Student: What surface does the binder cover on this target, GID complex subunit 8 from Schizosaccharomyces?

The target's sequence is MVGTSSLDISMSGSSSSDAEQWEKQTKSVHIDNSDVNSLILDYLVIQGDEEAAKTFAEEAQITDYYIPPYVKERLEICELIKSGSINSAICKLNELEPEILDTNSELLFELLRLRLLELIREVVEEKDTSDLAVERCLNFAHENLAPLAPSNQKFLNSLELTMSLLCFPPSSYSPALKNVLNYSQRERVANLANVSILKSQGLSNESRLLSLVNFERWCEKEAQRNSIEVQKFVPKASIK

The starting minibinder's sequence is MSKFSKELIVEGLEFMYEELGGDGELSEEDVDVERLIHILEILEGEEDAEEFFNADYEDPEEFAIAFQRSLFDALLSESE

Here is the predicted structure of the unmutated complex.
């Protein structure tokens, strides 16, 4: 029967032999429950579910963990962003840690862009038909967003795309323009704020569990690109 | 006086639309020319906006380039 030739096993049905080798190797991997429990606790802490994290740690007998300070304030800021109360979120961010917005121009730009989007909705959704509604959009963009854009091409492109909403009829918006108006942008920016606060407290900006899932998806994609047969794995999304 | 037509504006906006990754065509009836004029008046001032819309343009691409330049250069200009 066939041995390996240049890392390929030659046999009748060599791709079948590769699949059998892969399955054998994956079945030999041992994953401790303590490792799984550590990943779950890490996720709960980063998500800010303080009571769940404490309860889980007791049940899993994990004593070496850290819950960052100001969890309530962090969650409140995120909820303000998700609800569209951007000025209040900025105020509370500055009360919590002024250096976050001073050093994180991406977060500041994205928060101000969400504020601009609310002004643009007043115009394009005909909630305010006055001449002043358009003027408020332009003045806000010029005074608050434009100063940040020249130093960063990503900000410039984002500002141009956002302002284009005023130039085109809503009935003709491309998918890209419709995506700019999508309320999912609030969730994205709230997650950016959450990460920025955790980073200022010396914590990882993404849970190890989510990092592992993203890495596994990258590995599957890369194996497919190199014509390596692997058993497809779809992680169960029971933790968010 | 009547150098400036809605058709030219619509074709110019279509160049911008394609540059932004858009596909398809703009409805001429839905284009708000008065809003476009008002935008430039706010950003450039009434005199400069009037000069823009009264200029001679050879084709819609020239209009699109001029409009995009006026709009975003003025928006990005430093405050005085």
């Amino acid at each position: 029967m066939v041995g390996t030739s240049s890392l390929d096993i030659s046999m009748s049905g060599s791709s079948s032999s590769d699949a059998e080798q892969w399955e054998k190797q994956t079945k030999s991997v041992h994953i401790d429950n303590s490792d799984v429990n550590s990943l779950i606790l890490d996720y709960l802490v980063i998500q800010g579910d303080e009571e769940a994290a404490k309860t889980f740690a007791e049940e899993a007998q994990i004593t070496d963990y850290y819950i960052p300070p100001y969890v309530k304030e962090r969650l409140e800021i995120c909820e303000l962003i998700k609800s569209g109360s951007i000025n209040s979120a900025i105020c509370k961010l500055n009360e919590l840690e002024p250096e976050i917005l001073d050093t994180n121009s991406e977060l500041l730009f994205e928060l101000l862009r969400l504020r601009l989007l609310e002004l643009i909705r007043e115009v394009v959704e005909e909630k305010d038909t006055s001449d002043l509604a358009v003027e408020r959009c332009l003045n806000f963009a010029h005074e608050n967003l434009a100063p940040l854009a020249p130093s960063n091409q990503k900000f410039l492109n984002s500002l141009e795309l956002t302002m284009s909403l005023l130039c085109f009829p809503p009935s003709s918006y491309s998918p890209a323009l419709k995506n700019v108006l999508n309320y999912s942008q609030r969730e994205r920016v709230a997650n950016l704020a959450n990460v920025s606060i955790l980073k200022s407290q010396g914590l990882s900006n993404e849970s190890r569990l989510l990092s592992l899932v993203n890495f596994e998806r990258w590995c599957e994609k890369e194996a497919q690109r190199n014509s390596i047969e692997v058993q497809k794995f779809v992680p169960k999304a029971s933790i968010k | 006086m009547s150098k400036f037509s809605k058709e030219l504006i619509v074709e110019g906006l279509e160049f911008m639309y394609e540059e932004l990754g858009g596909d398809g065509e703009l409805s001429e009836e839905d284009v708000d020319v008065e809003r476009l004029i008002h935008i430039l008046e706010i950003l450039e001032g009434e005199e400069d906006a009037e000069e823009f819309f009264n200029a001679d343009y050879e084709d819609p691409e020239e209009f699109a380039i001029a409009f995009q330049r006026s709009l975003f250069d003025a928006l990005l200009s430093e405050s005085e």

Tutor: It covers a largely hydrophobic helical surface, including the target's L138, M163 and C167, and the adjoining loop from F168 to S174. None of these binders has been made or tested, so all structures and binding effects are predictions.

Student: Take E to A at position 44, in the binder's second helix. The glutamate has no stable contact with the target.

Tutor: That is predicted to be harmless. Alanine makes no contact either, and although the binder's R35 loses its hydrogen bond to the backbone of target L166, computed binding hardly moves. The starting design remains the reference, the best so far.

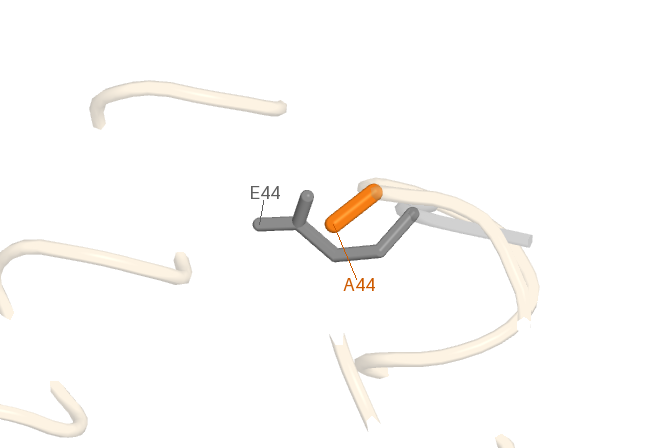
E to A at position 44, with no target residue near enough to draw; close-ups show old side chains in gray, new ones in orange and target residues in blue. Dashes in these pictures mark polar contacts in a single prediction; some don't hold up in repeat predictions, and the text doesn't count them.

Student: What about L to R at position 26, a loop leucine resting against the target's F168?

Tutor: Computed binding goes down sharply. Arginine finds no lasting contact, and the binder's D30 shifts from target P169 to S172. A charged side chain is probably a poor replacement for leucine against an aromatic ring.

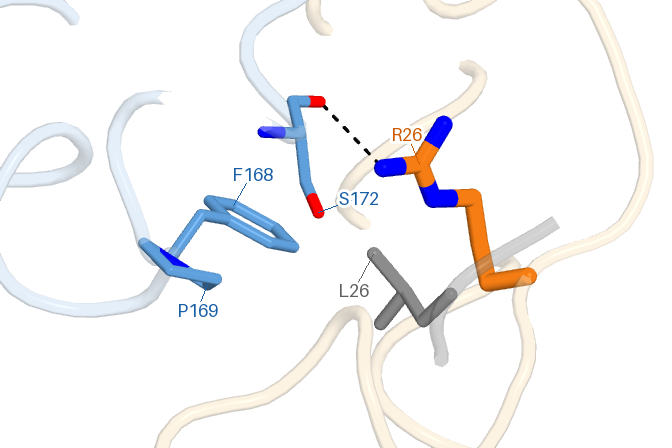
L to R at position 26, with target F168, P169 and S172.

Student: And I to G at position 42? This second-helix isoleucine packs against the target's E135 and L138.

Tutor: It brings a large predicted loss. Both contacts vanish, as does the one between binder L76 and target A146. Glycine likely leaves a hydrophobic gap and may also loosen the helix.

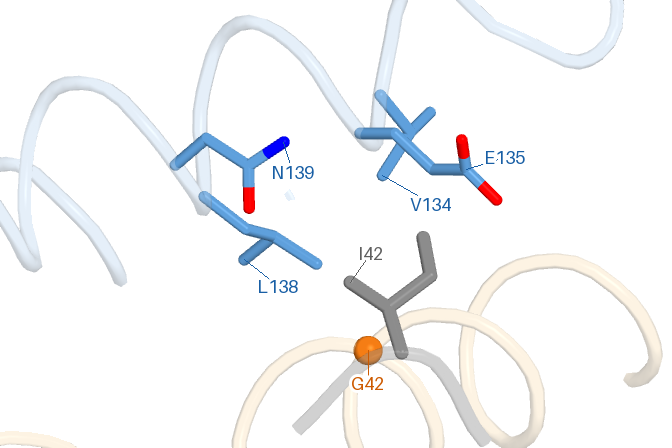
I to G at position 42, with target V134, E135, L138 and N139.

Student: In the same helix, how does E to D at position 34 fare? The glutamate holds no contact with the target.

Tutor: It scores level with the reference, which stays. Aspartate keeps the charge and also makes no contact, so the shortening seems to matter little.

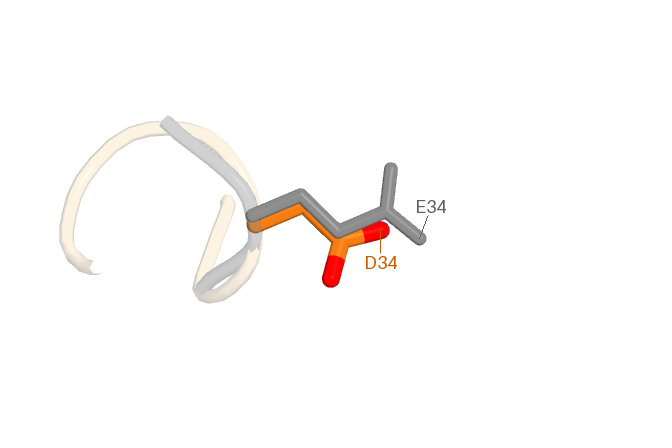
E to D at position 34, with no target residue near enough to draw.

Student: Consider L to I at position 20, E to L at position 25 and H to Y at position 38. L20, in the first helix, touches target F168, and loop residue E25 grazes S172. H38, in the second helix, touches V134 and hydrogen-bonds to the D131 backbone.

Tutor: Together they are predicted to weaken binding. I20 keeps F168 and adds L177, L25 has no steady partner, and Y38 lies against D131 and hydrogen-bonds to E135. The binder's R35 also loses its bond to L166. No single mutation can be blamed.

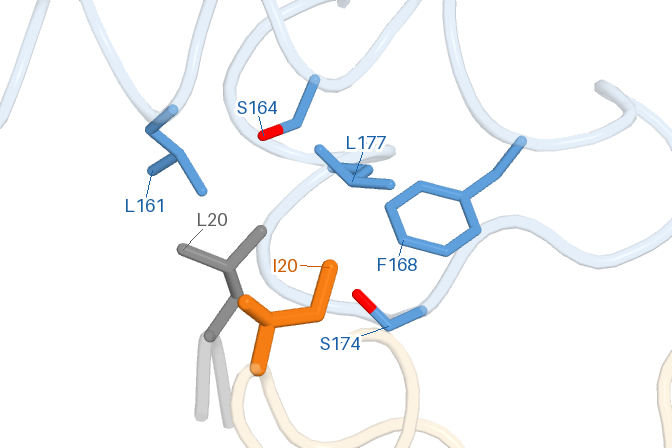
L to I at position 20, with target L161, S164, F168, S174 and L177.

Student: What does L to Y at position 71 do? This fourth-helix leucine only brushes the target's C167.

Tutor: Computed binding goes up, and this mutant becomes the reference. Tyrosine packs against M163 and C167 and hydrogen-bonds to the M163 backbone. The ring probably fills space that leucine leaves open while its hydroxyl finds a partner, outweighing lost packing between binder L75 and target H142.

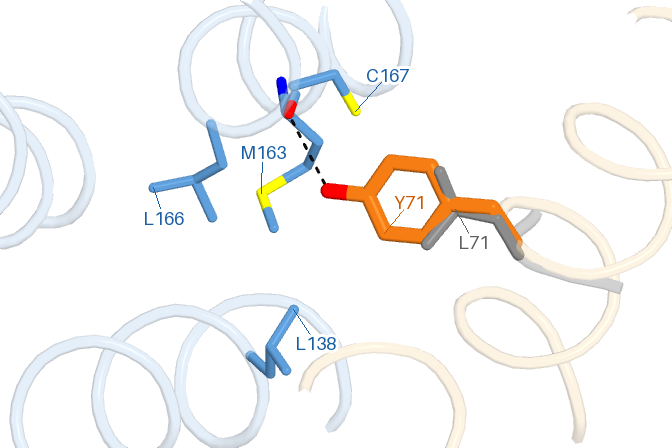
L to Y at position 71, with target L138, M163, L166 and C167.

Student: How about R to A at position 35? In this reference, the second-helix arginine lies against target V134 and hydrogen-bonds to the L166 backbone.

Tutor: The mutant scores below the reference. Alanine keeps neither contact, presumably because it lacks both arginine's reach and its hydrogen-bonding tip.

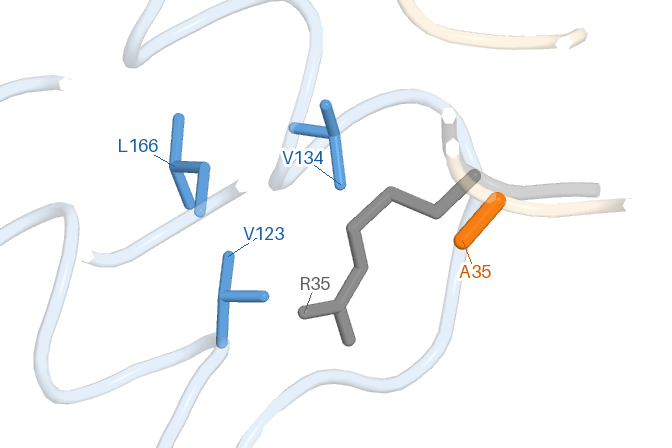
R to A at position 35, with target V123, V134 and L166.

Student: Suppose we combine L to R at position 13, L to T at position 20 and D to L at position 30. Both first-helix leucines touch target F168, L20 also makes a backbone hydrogen bond to S174, and loop residue D30 touches P169.

Tutor: The predicted loss is large. R13 bonds to the C167 backbone, T20 touches L161 and L177, and L30 loses hold of the target. Binder R35 also leaves V134, and binder F67 leaves C167. Stripping two leucines from F168 is a plausible cause, though the mutations are not separated.

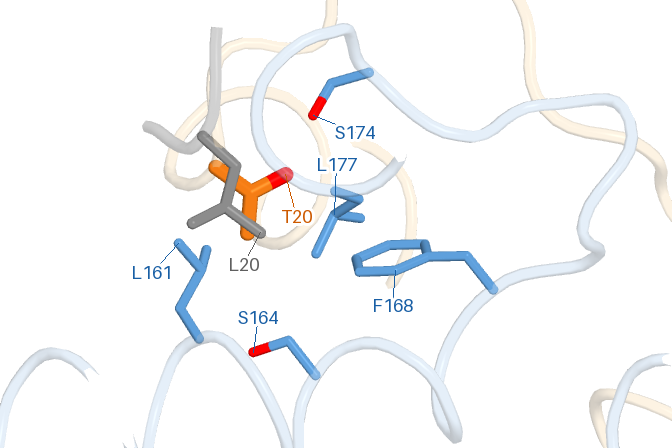
L to T at position 20, with target L161, S164, F168, S174 and L177.

Student: What happens with R to F at position 35, L to R at position 36 and L to F at position 43? R35 holds target V134 and L166, and the two leucines, in the same helix, touch C167 and L138 respectively.

Tutor: Computed binding falls far below the reference. The binder has no reliable placement, so new contacts cannot be read. A charge in a hydrophobic patch or crowding by the rings might be responsible.

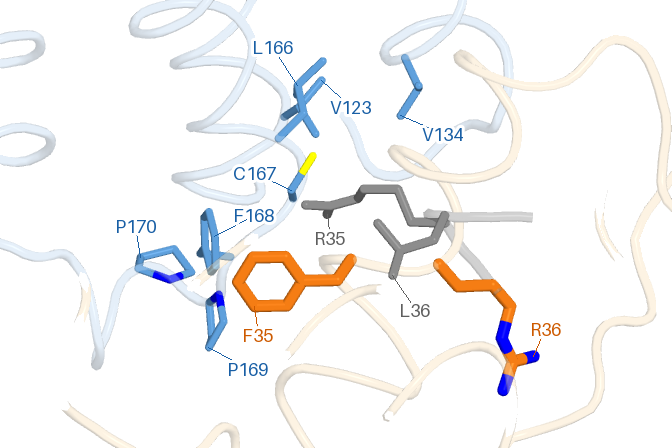
R to F at position 35 and L to R at position 36, overlaid on the reference pose, with target V123, V134 and L166 through P170.

Student: And D to R at position 30, I to V at position 39 and F to H at position 72? D30 touches target P169, I39 in the second helix touches L138, and F72 in the fourth touches E160.

Tutor: This set is predicted to be very harmful, and the model cannot say with confidence where the binder sits. It reverses a charge and reduces hydrophobic bulk at two sites, any of which could matter.

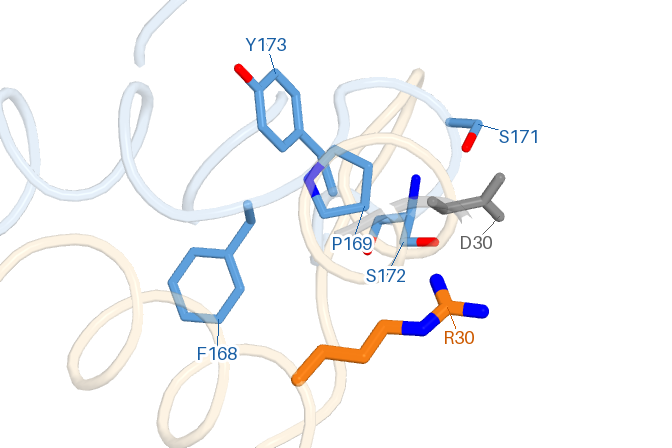
D to R at position 30, overlaid on the reference pose, with target F168, P169, S171, S172 and Y173.

Student: Take L to A at position 13, L to M at position 43 and F to L at position 67. The old residues meet the target's F168, L138 and C167 respectively, F67 from the fourth helix.

Tutor: Computed binding goes down steeply, with no trustworthy arrangement of the complex. Smaller side chains at 13 and 67 may leave F168 and C167 poorly covered, but that is only an inference.

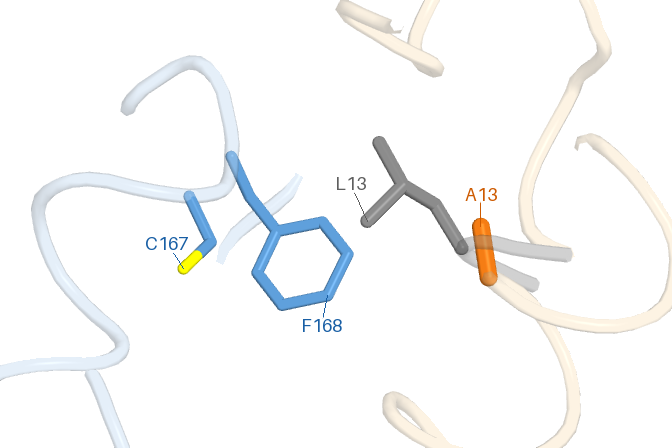
L to A at position 13, with target C167 and F168.

Student: What of L to V at position 75? This fourth-helix leucine touches target M163 and makes a backbone hydrogen bond to H142.

Tutor: It is a predicted loss. Valine keeps the hydrogen bond but touches A141 instead of M163. Binder S77 gains a backbone bond to H142, while R35 leaves V134. Valine is probably too short to reach M163, and it suits helices less well.

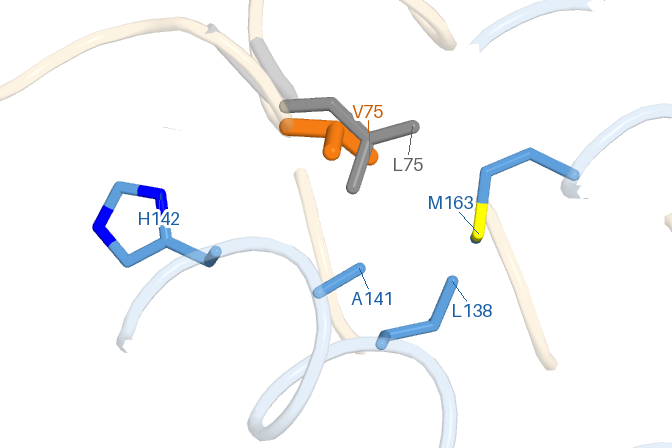
L to V at position 75, with target L138, A141, H142 and M163.

Student: How does H to L at position 38 do? In the reference, the histidine packs against target D131.

Tutor: That is predicted to strengthen binding, so L38 joins Y71 in the new reference. Leucine touches both D131 and V134, and binder L26 picks up P169. A compact nonpolar side chain likely suits V134. The earlier tyrosine here misses V134, although its companion mutations blur the comparison.

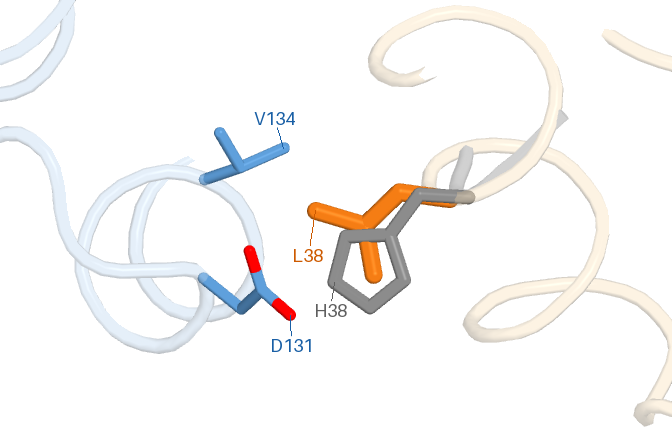
H to L at position 38, with target D131 and V134.

Student: And F to L at position 53, in the third helix? The phenylalanine has no persistent contact with the target.

Tutor: It scores below the reference. Leucine makes no contact either, so the interface does not explain this. The ring may support the binder's own fold.

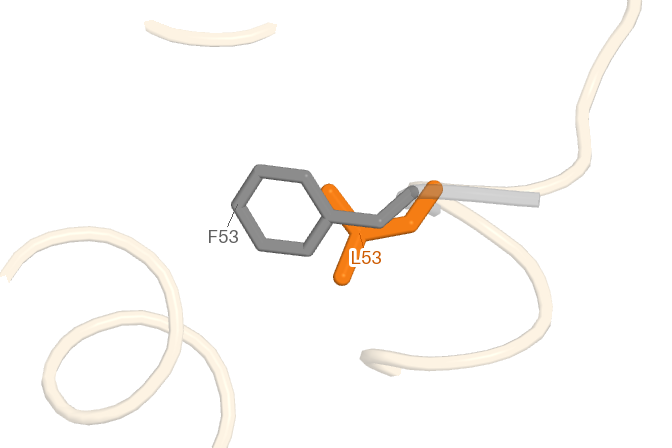
F to L at position 53, with no target residue near enough to draw.

Student: Consider L to M at position 13, M to Y at position 16 and Y to H at position 17. All three first-helix residues touch target F168. Y17 also lies against S172, Y173 and S174 and hydrogen-bonds to the S172 backbone.

Tutor: The combination gives a predicted gain and becomes the reference. All three still touch F168. M13 adds C167, and Y16 adds C167 and S164, hydrogen-bonding to that serine. H17 keeps the S172 bond but otherwise packs less widely. Binder L20 gains L177, while L26 and D30 leave P169. Broader coverage around C167 may explain the gain, but no one mutation can take the credit.

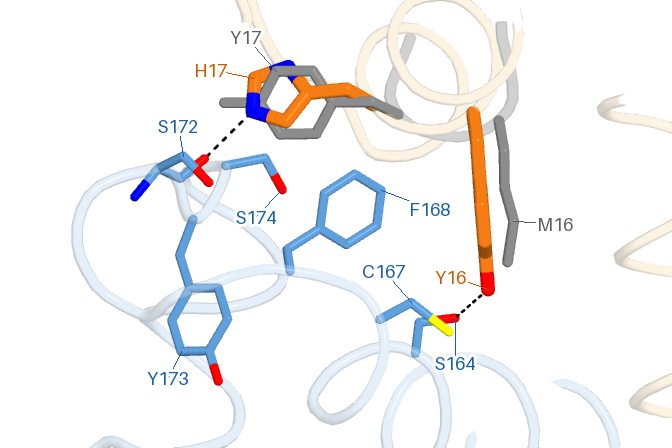
M to Y at position 16 and Y to H at position 17, with target S164, C167, F168, S172, Y173 and S174.

Student: Which design is best overall?

Tutor: This latest reference, which carries M13, Y16, H17, L38 and Y71. Its computed binding is far above that of the starting design, and its interface is confidently modelled.

Its sequence is MSKFSKELIVEGMEFYHEELGGDGELSEEDVDVERLILILEILEGEEDAEEFFNADYEDPEEFAIAFQRSYFDALLSESE

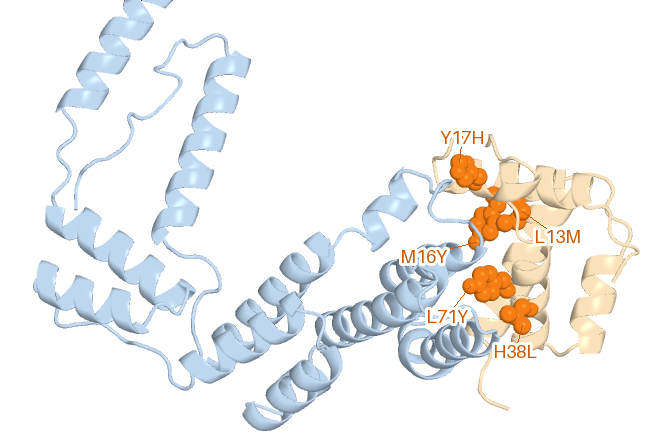
The whole final complex, with the target pale blue, the binder pale orange and side chains that differ from the start as orange spheres.

Student: So what does this target want from a binder?

Tutor: The predictions favor surrounding the target's F168 with nonpolar or ring-shaped side chains, here the binder's M13, Y16, H17, L20 and L26. Along the second helix, they favor leucine at 38 against V134, isoleucine at 42 against L138, and arginine at 35 reaching the L166 backbone. The binder's L36, I39, L43, F67 and F72 also carry contacts, though they change only in groups, so their separate worth is uncertain.

Against the target's M163, the predictions favor leucine at 75 and tyrosine at 71, which combines packing with a backbone hydrogen bond. Binder positions 34 and 44 tolerate the mutations tried. The things to avoid are arginine in place of the leucines around F168, smaller side chains at 35, 42 or 75, and assuming that a residue such as F53 is dispensable because it lies away from the target.